Q: The target is the Roadblock/LAMTOR2 domain-containing protein from Geobacteraceae, and the binder is a nanobody.
Target sequence: MPFKRILTELVDAVPGATGAILVDWEGEAVEQFCHFDEFEMKVIGAHKGIILTRLRELHDGLQLGELEDFMITAGNQKHLVAPVGPEYFLVMTMERSALSGLAQRMARLAVDQLKKEIC
Starting nanobody, numbered sequentially along the chain: QVQLQESGGGLVQAGGSLRLSCTTSGLTSGILYISWFRQAPGEEREFVGAIFISDDGTDYADSVKGRFTISRDNAKNTFYLQMNSLKTEDTAVYYCAAVRRLSSDTFTLRYYWGQGTQVTVSS

Folding the sequences together gives this model.
């Protein structure tokens, strides 16, 4: 199960991370690992997919290159969202106190590995 | 094998400064970042900050941001934690750690920890 291990390693590498999910373009979970309710993680994944789709449309109009990631901070949570090739994306959830720079760097490495496994 | 050893801890008065060193040996390819943690008696280990090997970029916990600086000296295989404007709340055992990616073909990480050095900040 290469996806589960990759997500688990990512969450373990970022202090304050609470979960990660790999989602397809239809909003369906491919795999996840989280320390909280699994259904809730799937809902977060699907909602962030909708946001990513809209953001890519707007970003593409700016001609600034490919969107690599974004982070939403709300309440006590941060959610990092990153495309994984053209048809998948990663969401990592974390406590507000987690280091965003560390999370972003580790997520990029995980995205690179996930791309290799998908194709 | 990667080995880490902290030094430079000691007793310092509030408002003072102290520089910790993390001397590394066996540092190999695949090291992603070197980090500092601290642990006060009866508390959980707290992440202080990290320096990324690829570009020397740094990131810090809010509690130390602006007061602490992480740097390295590649010629001496040494990483530093410069602690300024110390507070009694900074009293802890400080650890350095390294995170290594074992292979470019997998996403498998290994963690290496030093033994810790005591920092005591008195009022």
């Amino acid at each position: 199960m290469p996806f589960k291990r990759i997500l688990t390693e990512l969450v373990d590498a970022v202090p304050g991370a609470t979960g990660a999910i790999l989602v397809d373009w239809e909003g369906e979970a491919v795999e996840q690992f989280c320390h909280f309710d699994e259904f809730e993680m799937k809902v977060i994944g699907a909602h962030k997919g909708i946001i990513l789709t809209r953001l890519r449309e707007l970003h593409d109009g700016l001609q600034l290159g490919e969107l690599e990631d974004f982070m939403i901070t709300a309440g006590n949570q941060k959610h990092l969202v990153a495309p994984v090739g053209p048809e998948y994306f990663l969401v990592m959830t974390m406590e507000r106190s987690a280091l965003s720079g560390l999370a972003q760097r580790m997520a990029r490495l995980a995205v690179d590995q996930l791309k290799k496994e998908i194709c | 094998q990667v080995q880490l050893q902290e030094s430079g801890g000691g007793l310092v008065q509030a408002g003072g400064s102290l520089r910790l060193s993390c001397t590394t040996s066996g540092l190999t390819s695949g090291i992603l970042y070197i980090s500092w943690f601290r642990q006060a008696p009866g508390e959980e280990r707290e992440f202080v900050g990290a320096i990324f090997i690829s570009d020397d970029g740094t990131d810090y916990a809010d509690s130390v941001k602006g007061r602490f600086t992480i740097s390295r000296d590649n010629a001496k295989n040494t990483f530093y934690l410069q602690m300024n404007s110390l507070k009694t709340e900074d009293t802890a055992v400080y650890y350095c750690a390294a995170v290594r990616r074992l292979s470019s073909d997998t996403f498998t990480l290994r963690y290496y920890w030093g033994q810790g050095t005591q920092v005591t900040v008195s009022s």
Every structure and binding outcome discussed here comes from a computer model's prediction, not from a laboratory measurement. The first mutant has isoleucine in place of Thr106, in CDR3. How does it compare with the starting design, the first parent?

A: It is expected to hurt binding. Thr106 makes only marginal contact with the target's Arg5 and Gln113, and Ile106 does much the same, so the contacts don't explain the loss. Thr106 stays in the parent.

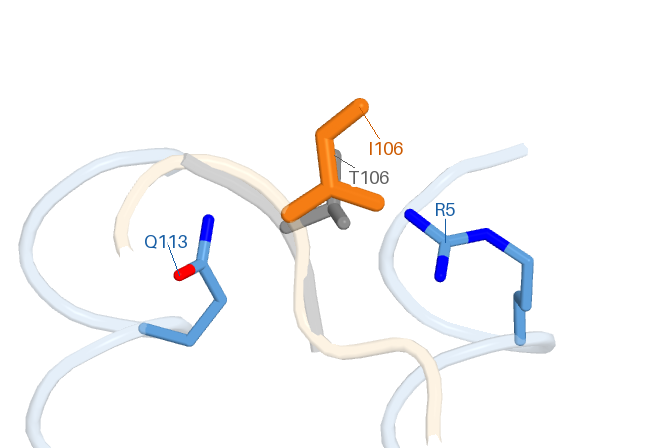
Isoleucine in place of Thr106, with the old side chain gray, the new one orange and the target's Arg5 and Gln113 blue. The close-ups each come from a single predicted structure, whose polar contacts are dashed; the text follows the consensus of the predictions, so the two can differ.

Q: Next, in CDR1, tryptophan in place of Tyr33. Both are aromatic, so does the swap matter?

A: It is expected to hurt badly. In the parent, Tyr33's side chain hydrogen-bonds to the backbone of the target's Ala13 and rests against Leu102 and Met106. The model can't place the mutant on the target with confidence. Tryptophan's greater bulk may be the problem, though that is an inference. Tyr33 stays.

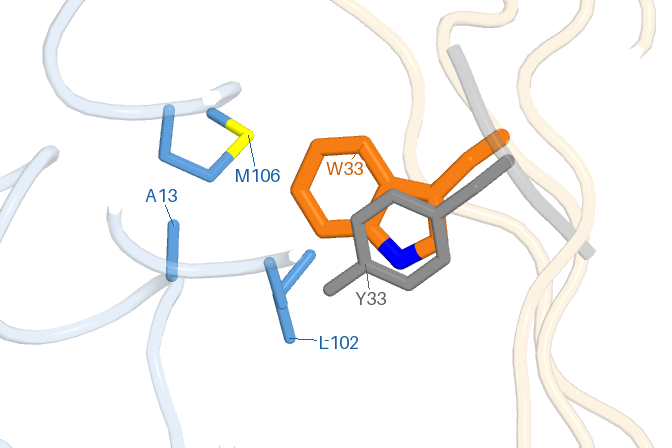
Tryptophan in place of Tyr33, with the target's Ala13, Leu102 and Met106.

Q: What about CDR2, with glutamate in place of Phe52?

A: This change, too, is expected to hurt a great deal. Phe52 lies against the target's Leu102 and Arg105, and with Glu52 the predicted pose is no longer reliable. A negative charge might seem welcome near Arg105, but glutamate lacks the nonpolar ring that covers Leu102, which probably costs more. The parent keeps Phe52.

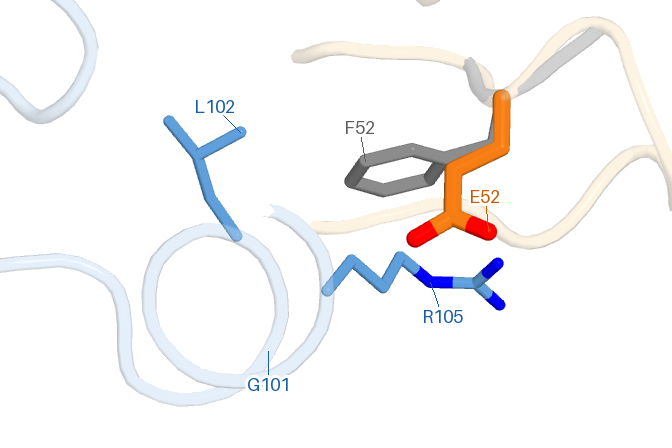
Glutamate in place of Phe52, laid onto the parent's pose, with the target's Gly101, Leu102 and Arg105.

Q: Back in CDR3, the mutant has tryptophan in place of Phe107. How does the larger aromatic fare?

A: It is expected to hurt severely. Phe107 nestles among the target's Ile6, Glu9, Leu10, Leu109, Ala110 and Gln113, while its backbone hydrogen-bonds to Arg5. No trustworthy pose remains with Trp107. Since tryptophan is also aromatic and largely nonpolar, its extra size is the likelier fault. Phe107 stays.

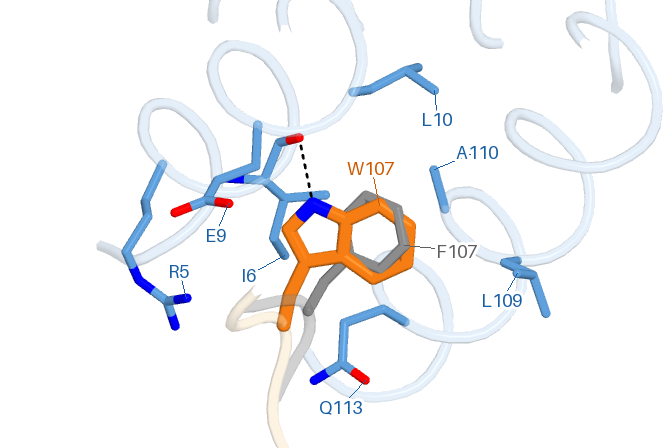
Tryptophan in place of Phe107, with the target's Arg5, Ile6, Glu9, Leu10, Leu109, Ala110 and Gln113.

Q: Return to position 52, this time with valine in place of Phe52. It is nonpolar, unlike glutamate.

A: Even so, it is expected to hurt heavily. The parent's contacts with the target's Leu102 and Arg105 are again lost to an uncertain pose. Valine is much smaller than phenylalanine and has no ring, so being nonpolar is apparently not enough here. Phe52 remains.

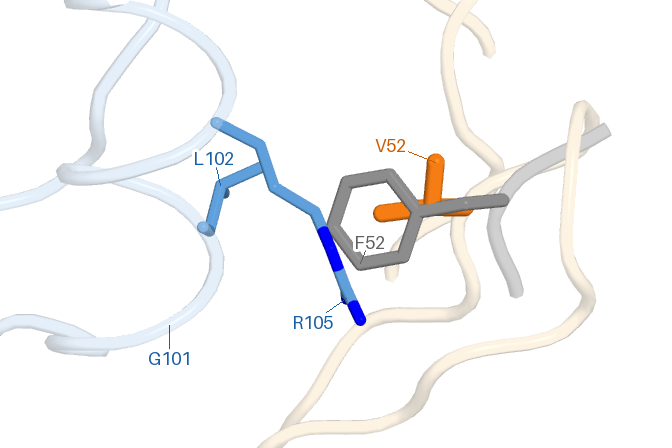
Valine in place of Phe52, with the target's Gly101, Leu102 and Arg105.

Q: Also in CDR2, glutamine in place of Asp55 removes a negative charge. What follows?

A: Almost nothing: binding is expected to stay about the same. Asp55 forms a salt bridge with the target's Arg105, and Gln55 replaces it with a hydrogen bond to the same residue. A polar partner for Arg105 seems to suffice, charged or not. With no gain, the parent keeps Asp55.

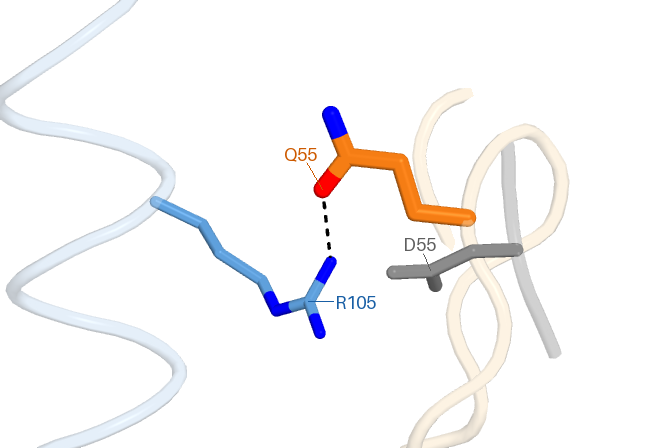
Glutamine in place of Asp55, with the target's Arg105.

Q: In CDR3, consider arginine in place of Thr108. That puts a positive charge near the target's Arg5.

A: It is expected to help. Thr108 hydrogen-bonds to Arg5; Arg108 gives that up and lies against Arg5 instead, despite the like charges. The listed contacts don't account for the gain, which if anything runs against simple charge matching. Arg108 is carried forward in the new parent.

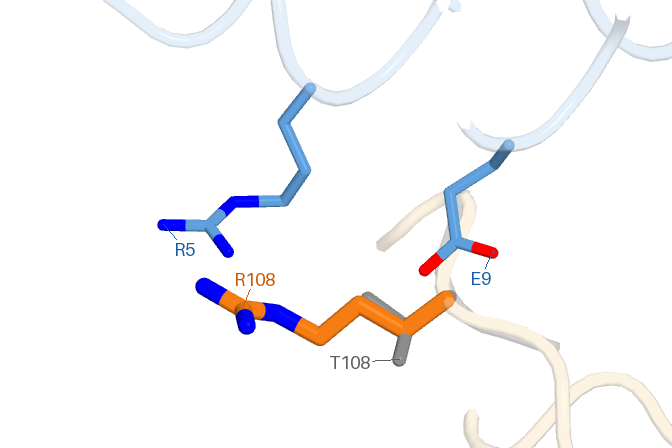
Arginine in place of Thr108, with the target's Arg5 and Glu9.

Q: Now a double mutant: glutamine in place of Phe52 and threonine in place of Phe107.

A: Together the changes are expected to hurt very badly. In the parent, Phe52 covers the target's Leu102 and Arg105, and Phe107 sits among Ile6, Glu9, Leu10, Met106, Leu109, Ala110 and Gln113. The mutant has no dependable pose. Two large nonpolar rings give way to smaller, polar side chains, a plausible cause, but the pair can't show how much each change costs. Both phenylalanines stay.

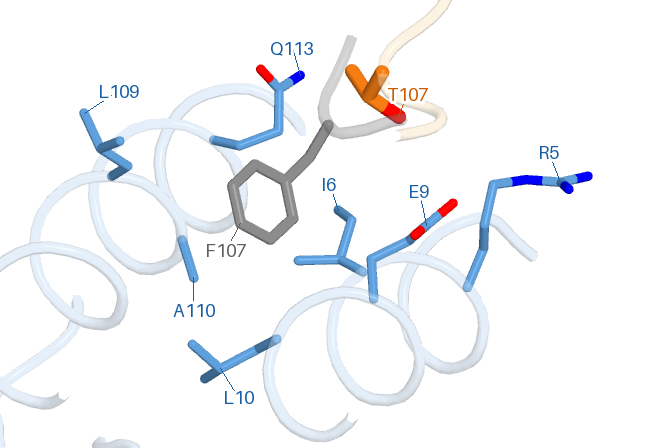
Threonine in place of Phe107, laid onto the parent's pose, with the target's Arg5, Ile6, Glu9, Leu10, Leu109, Ala110 and Gln113.

Q: Another pair: tyrosine in place of Phe52 and tyrosine in place of Leu109, in CDR3.

A: This mutant is expected to hurt by a wide margin. Phe52 has the contacts already described, while Leu109 touches the target's Glu9. Neither tyrosine is placed confidently. Tyr52 would keep an aromatic ring but add a polar hydroxyl; whether that or Tyr109 does the damage is unresolved. The parent is unchanged.

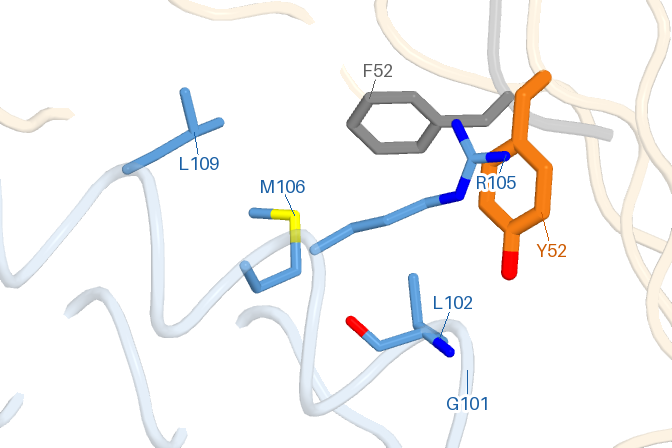
Tyrosine in place of Phe52, with the target's Gly101, Leu102, Arg105, Met106 and Leu109.

Q: Then phenylalanine in place of Leu32, in CDR1, together with isoleucine in place of Arg108.

A: The combination is expected to hurt strongly. Leu32 rests on the target's Met106 and Leu109, and Arg108 on Arg5. The model finds no convincing pose for the mutant, so its contacts offer no explanation, and the harm can't be assigned to either change. Leu32 and Arg108 both stay.

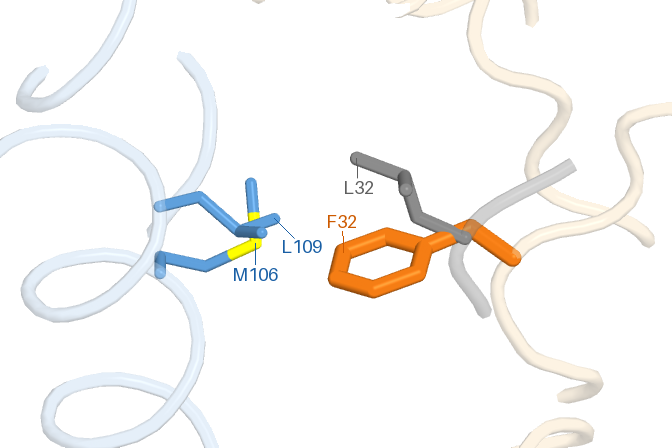
Phenylalanine in place of Leu32, with the target's Met106 and Leu109.

Q: Next comes a small step in CDR3: leucine in place of Val99.

A: It is expected to help. Val99 has no steady contact with the target, whereas Leu99 reaches Ala13 and Met106. Leu109's backbone also gains a hydrogen bond to Glu9. There are costs: Tyr33 loses its hydrogen bond to Ala13's backbone, and both Tyr33 and Phe107 lose contact with Met106. The longer nonpolar side chain probably more than repays them. Leu99 joins Arg108 in the parent.

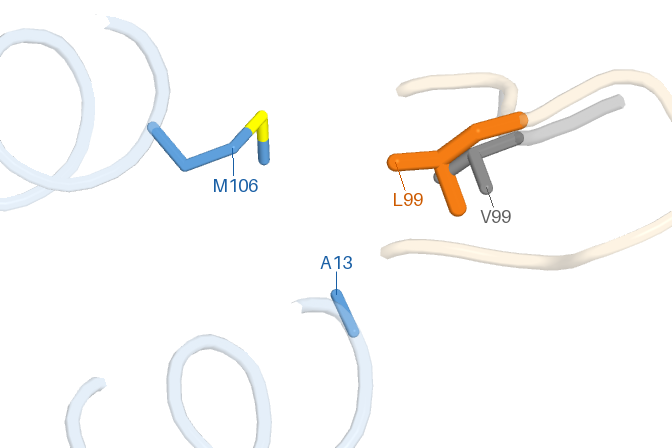
Leucine in place of Val99, with the target's Ala13 and Met106.

Q: Two more CDR3 changes arrive together: phenylalanine in place of Leu109 and arginine in place of Tyr111.

A: As a pair, they are expected to help. Phe109 keeps Leu109's backbone hydrogen bond to the target's Glu9 and its contacts with Glu9 and Ala13, and adds Met106. Tyr111 hydrogen-bonds to Ala13's backbone; Arg111 does so to the backbones of both Asp12 and Ala13. Tyr33 regains its own bond to Ala13's backbone. The added contacts may explain the gain, but its share can't be split between the changes. Both enter the parent.

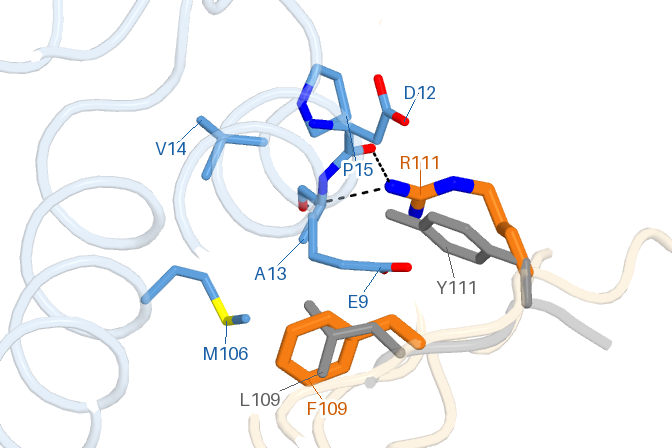
Phenylalanine in place of Leu109 and arginine in place of Tyr111, with the target's Glu9, Asp12, Ala13, Val14, Pro15 and Met106.

Q: Position 107 again, now with valine in place of Phe107.

A: That is expected to hurt. Val107 still touches the target's Ile6 and Gln113, but loses Glu9, Leu10, Leu109 and Ala110, along with the backbone hydrogen bond to Arg5. Valine is nonpolar but probably too small to cover the same surface. Phe107 stays.

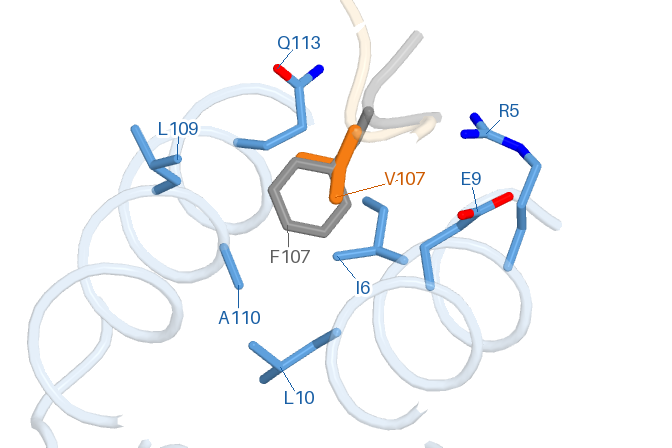
Valine in place of Phe107, with the target's Arg5, Ile6, Glu9, Leu10, Leu109, Ala110 and Gln113.

Q: In CDR2, tryptophan in place of Asp55 is paired with leucine in place of Asp59.

A: The pair is expected to hurt greatly. Asp55 has its salt bridge with the target's Arg105; Asp59 touches Leu99 and its side chain hydrogen-bonds to the backbones of Gly101 and Leu102. The mutant's pose is too uncertain to read. Neither new side chain can replace a negative charge, and leucine can't form side-chain hydrogen bonds, but the blame can't be divided. Both aspartates remain.

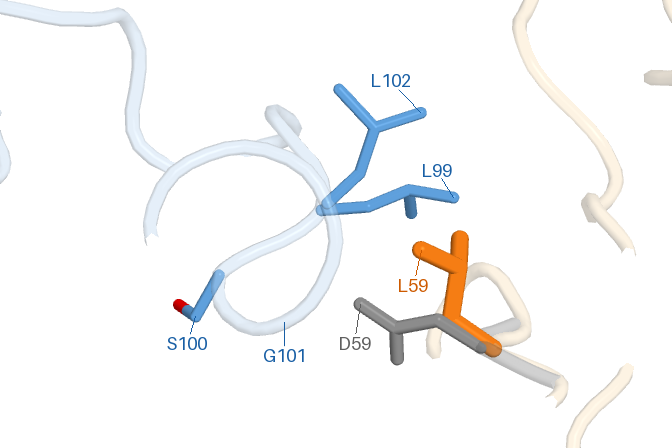
Leucine in place of Asp59, laid onto the parent's pose, with the target's Leu99, Ser100, Gly101 and Leu102.

Q: Another CDR3 pair: asparagine in place of Phe107 and asparagine in place of Arg108.

A: Expect this one to hurt profoundly. Of Phe107's many contacts, Asn107 keeps only Gln113. Arg108 lies against the target's Arg5 and Glu9, and Asn108 keeps only Glu9. Phe109's backbone also loses its hydrogen bond to Glu9. Small, polar Asn107 likely serves this nonpolar surface poorly, though Asn108's part is not isolated. The parent holds.

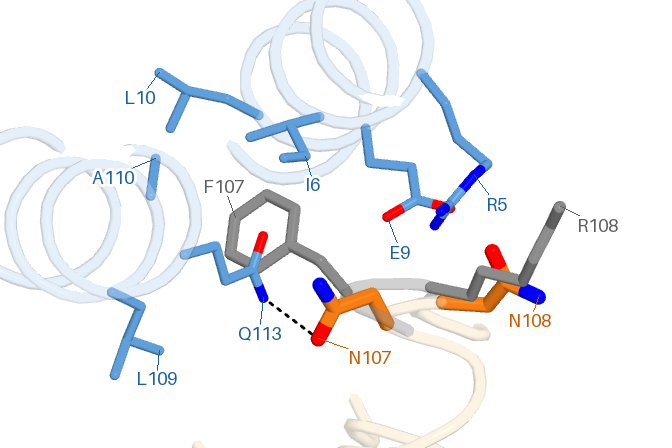
Asparagine in place of Phe107 and of Arg108, with the target's Arg5, Ile6, Glu9, Leu10, Leu109, Ala110 and Gln113.

Q: And aspartate in place of Phe107, on its own?

A: It is expected to hurt drastically. Asp107 touches only the target's Gln113, losing the rest of Phe107's contacts and the backbone hydrogen bond to Arg5. A small, charged side chain is presumably a poor substitute for a large nonpolar ring. Phe107 stays.

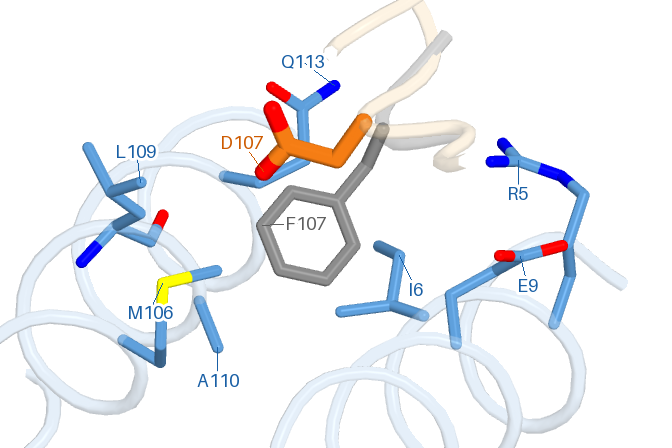
Aspartate in place of Phe107, with the target's Arg5, Ile6, Glu9, Met106, Leu109, Ala110 and Gln113.

Q: Which design is the overall best, then?

A: It is the parent carrying Leu99, Arg108, Phe109 and Arg111, and it is expected to bind far better than the starting design.
Final nanobody sequence: QVQLQESGGGLVQAGGSLRLSCTTSGLTSGILYISWFRQAPGEEREFVGAIFISDDGTDYADSVKGRFTISRDNAKNTFYLQMNSLKTEDTAVYYCAALRRLSSDTFRFRRYWGQGTQVTVSS

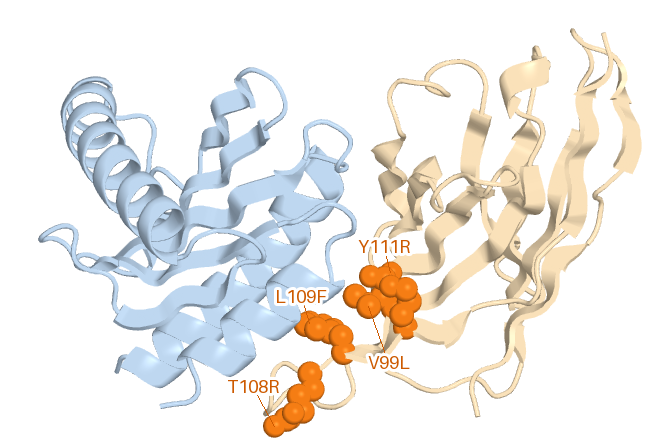
The whole final complex, target pale blue and binder pale orange, with the side chains that differ from the start as orange spheres.

Q: What does this target want from a binder?

A: The predictions favor a large nonpolar ring at position 107, set among the target's Ile6, Leu10, Leu109 and Ala110. Phenylalanine is preferred there: tryptophan, valine and aspartate each hurt alone, and threonine and asparagine fail in pairs. Position 52 likewise favors phenylalanine against Leu102 and Arg105. Glutamate and valine hurt alone; glutamine and tyrosine appear only in failed pairs, so their own effects are less certain.

Tyr33 is best kept, at least over tryptophan. Position 55 needs a polar partner for Arg105, and aspartate or glutamine serves equally. Asp59's hydrogen bonds look worth keeping, though its only test is in a pair.

Leucine at 99 is favored for reaching Ala13 and Met106. Phe109 and Arg111 are favored together, with their separate merits unknown. Arg108 helps for reasons the contacts leave unclear, and Thr106 is better left alone than made isoleucine. Above all, avoid small, polar or charged replacements for Phe107, and don't assume that a bigger ring will fit where phenylalanine or tyrosine already does.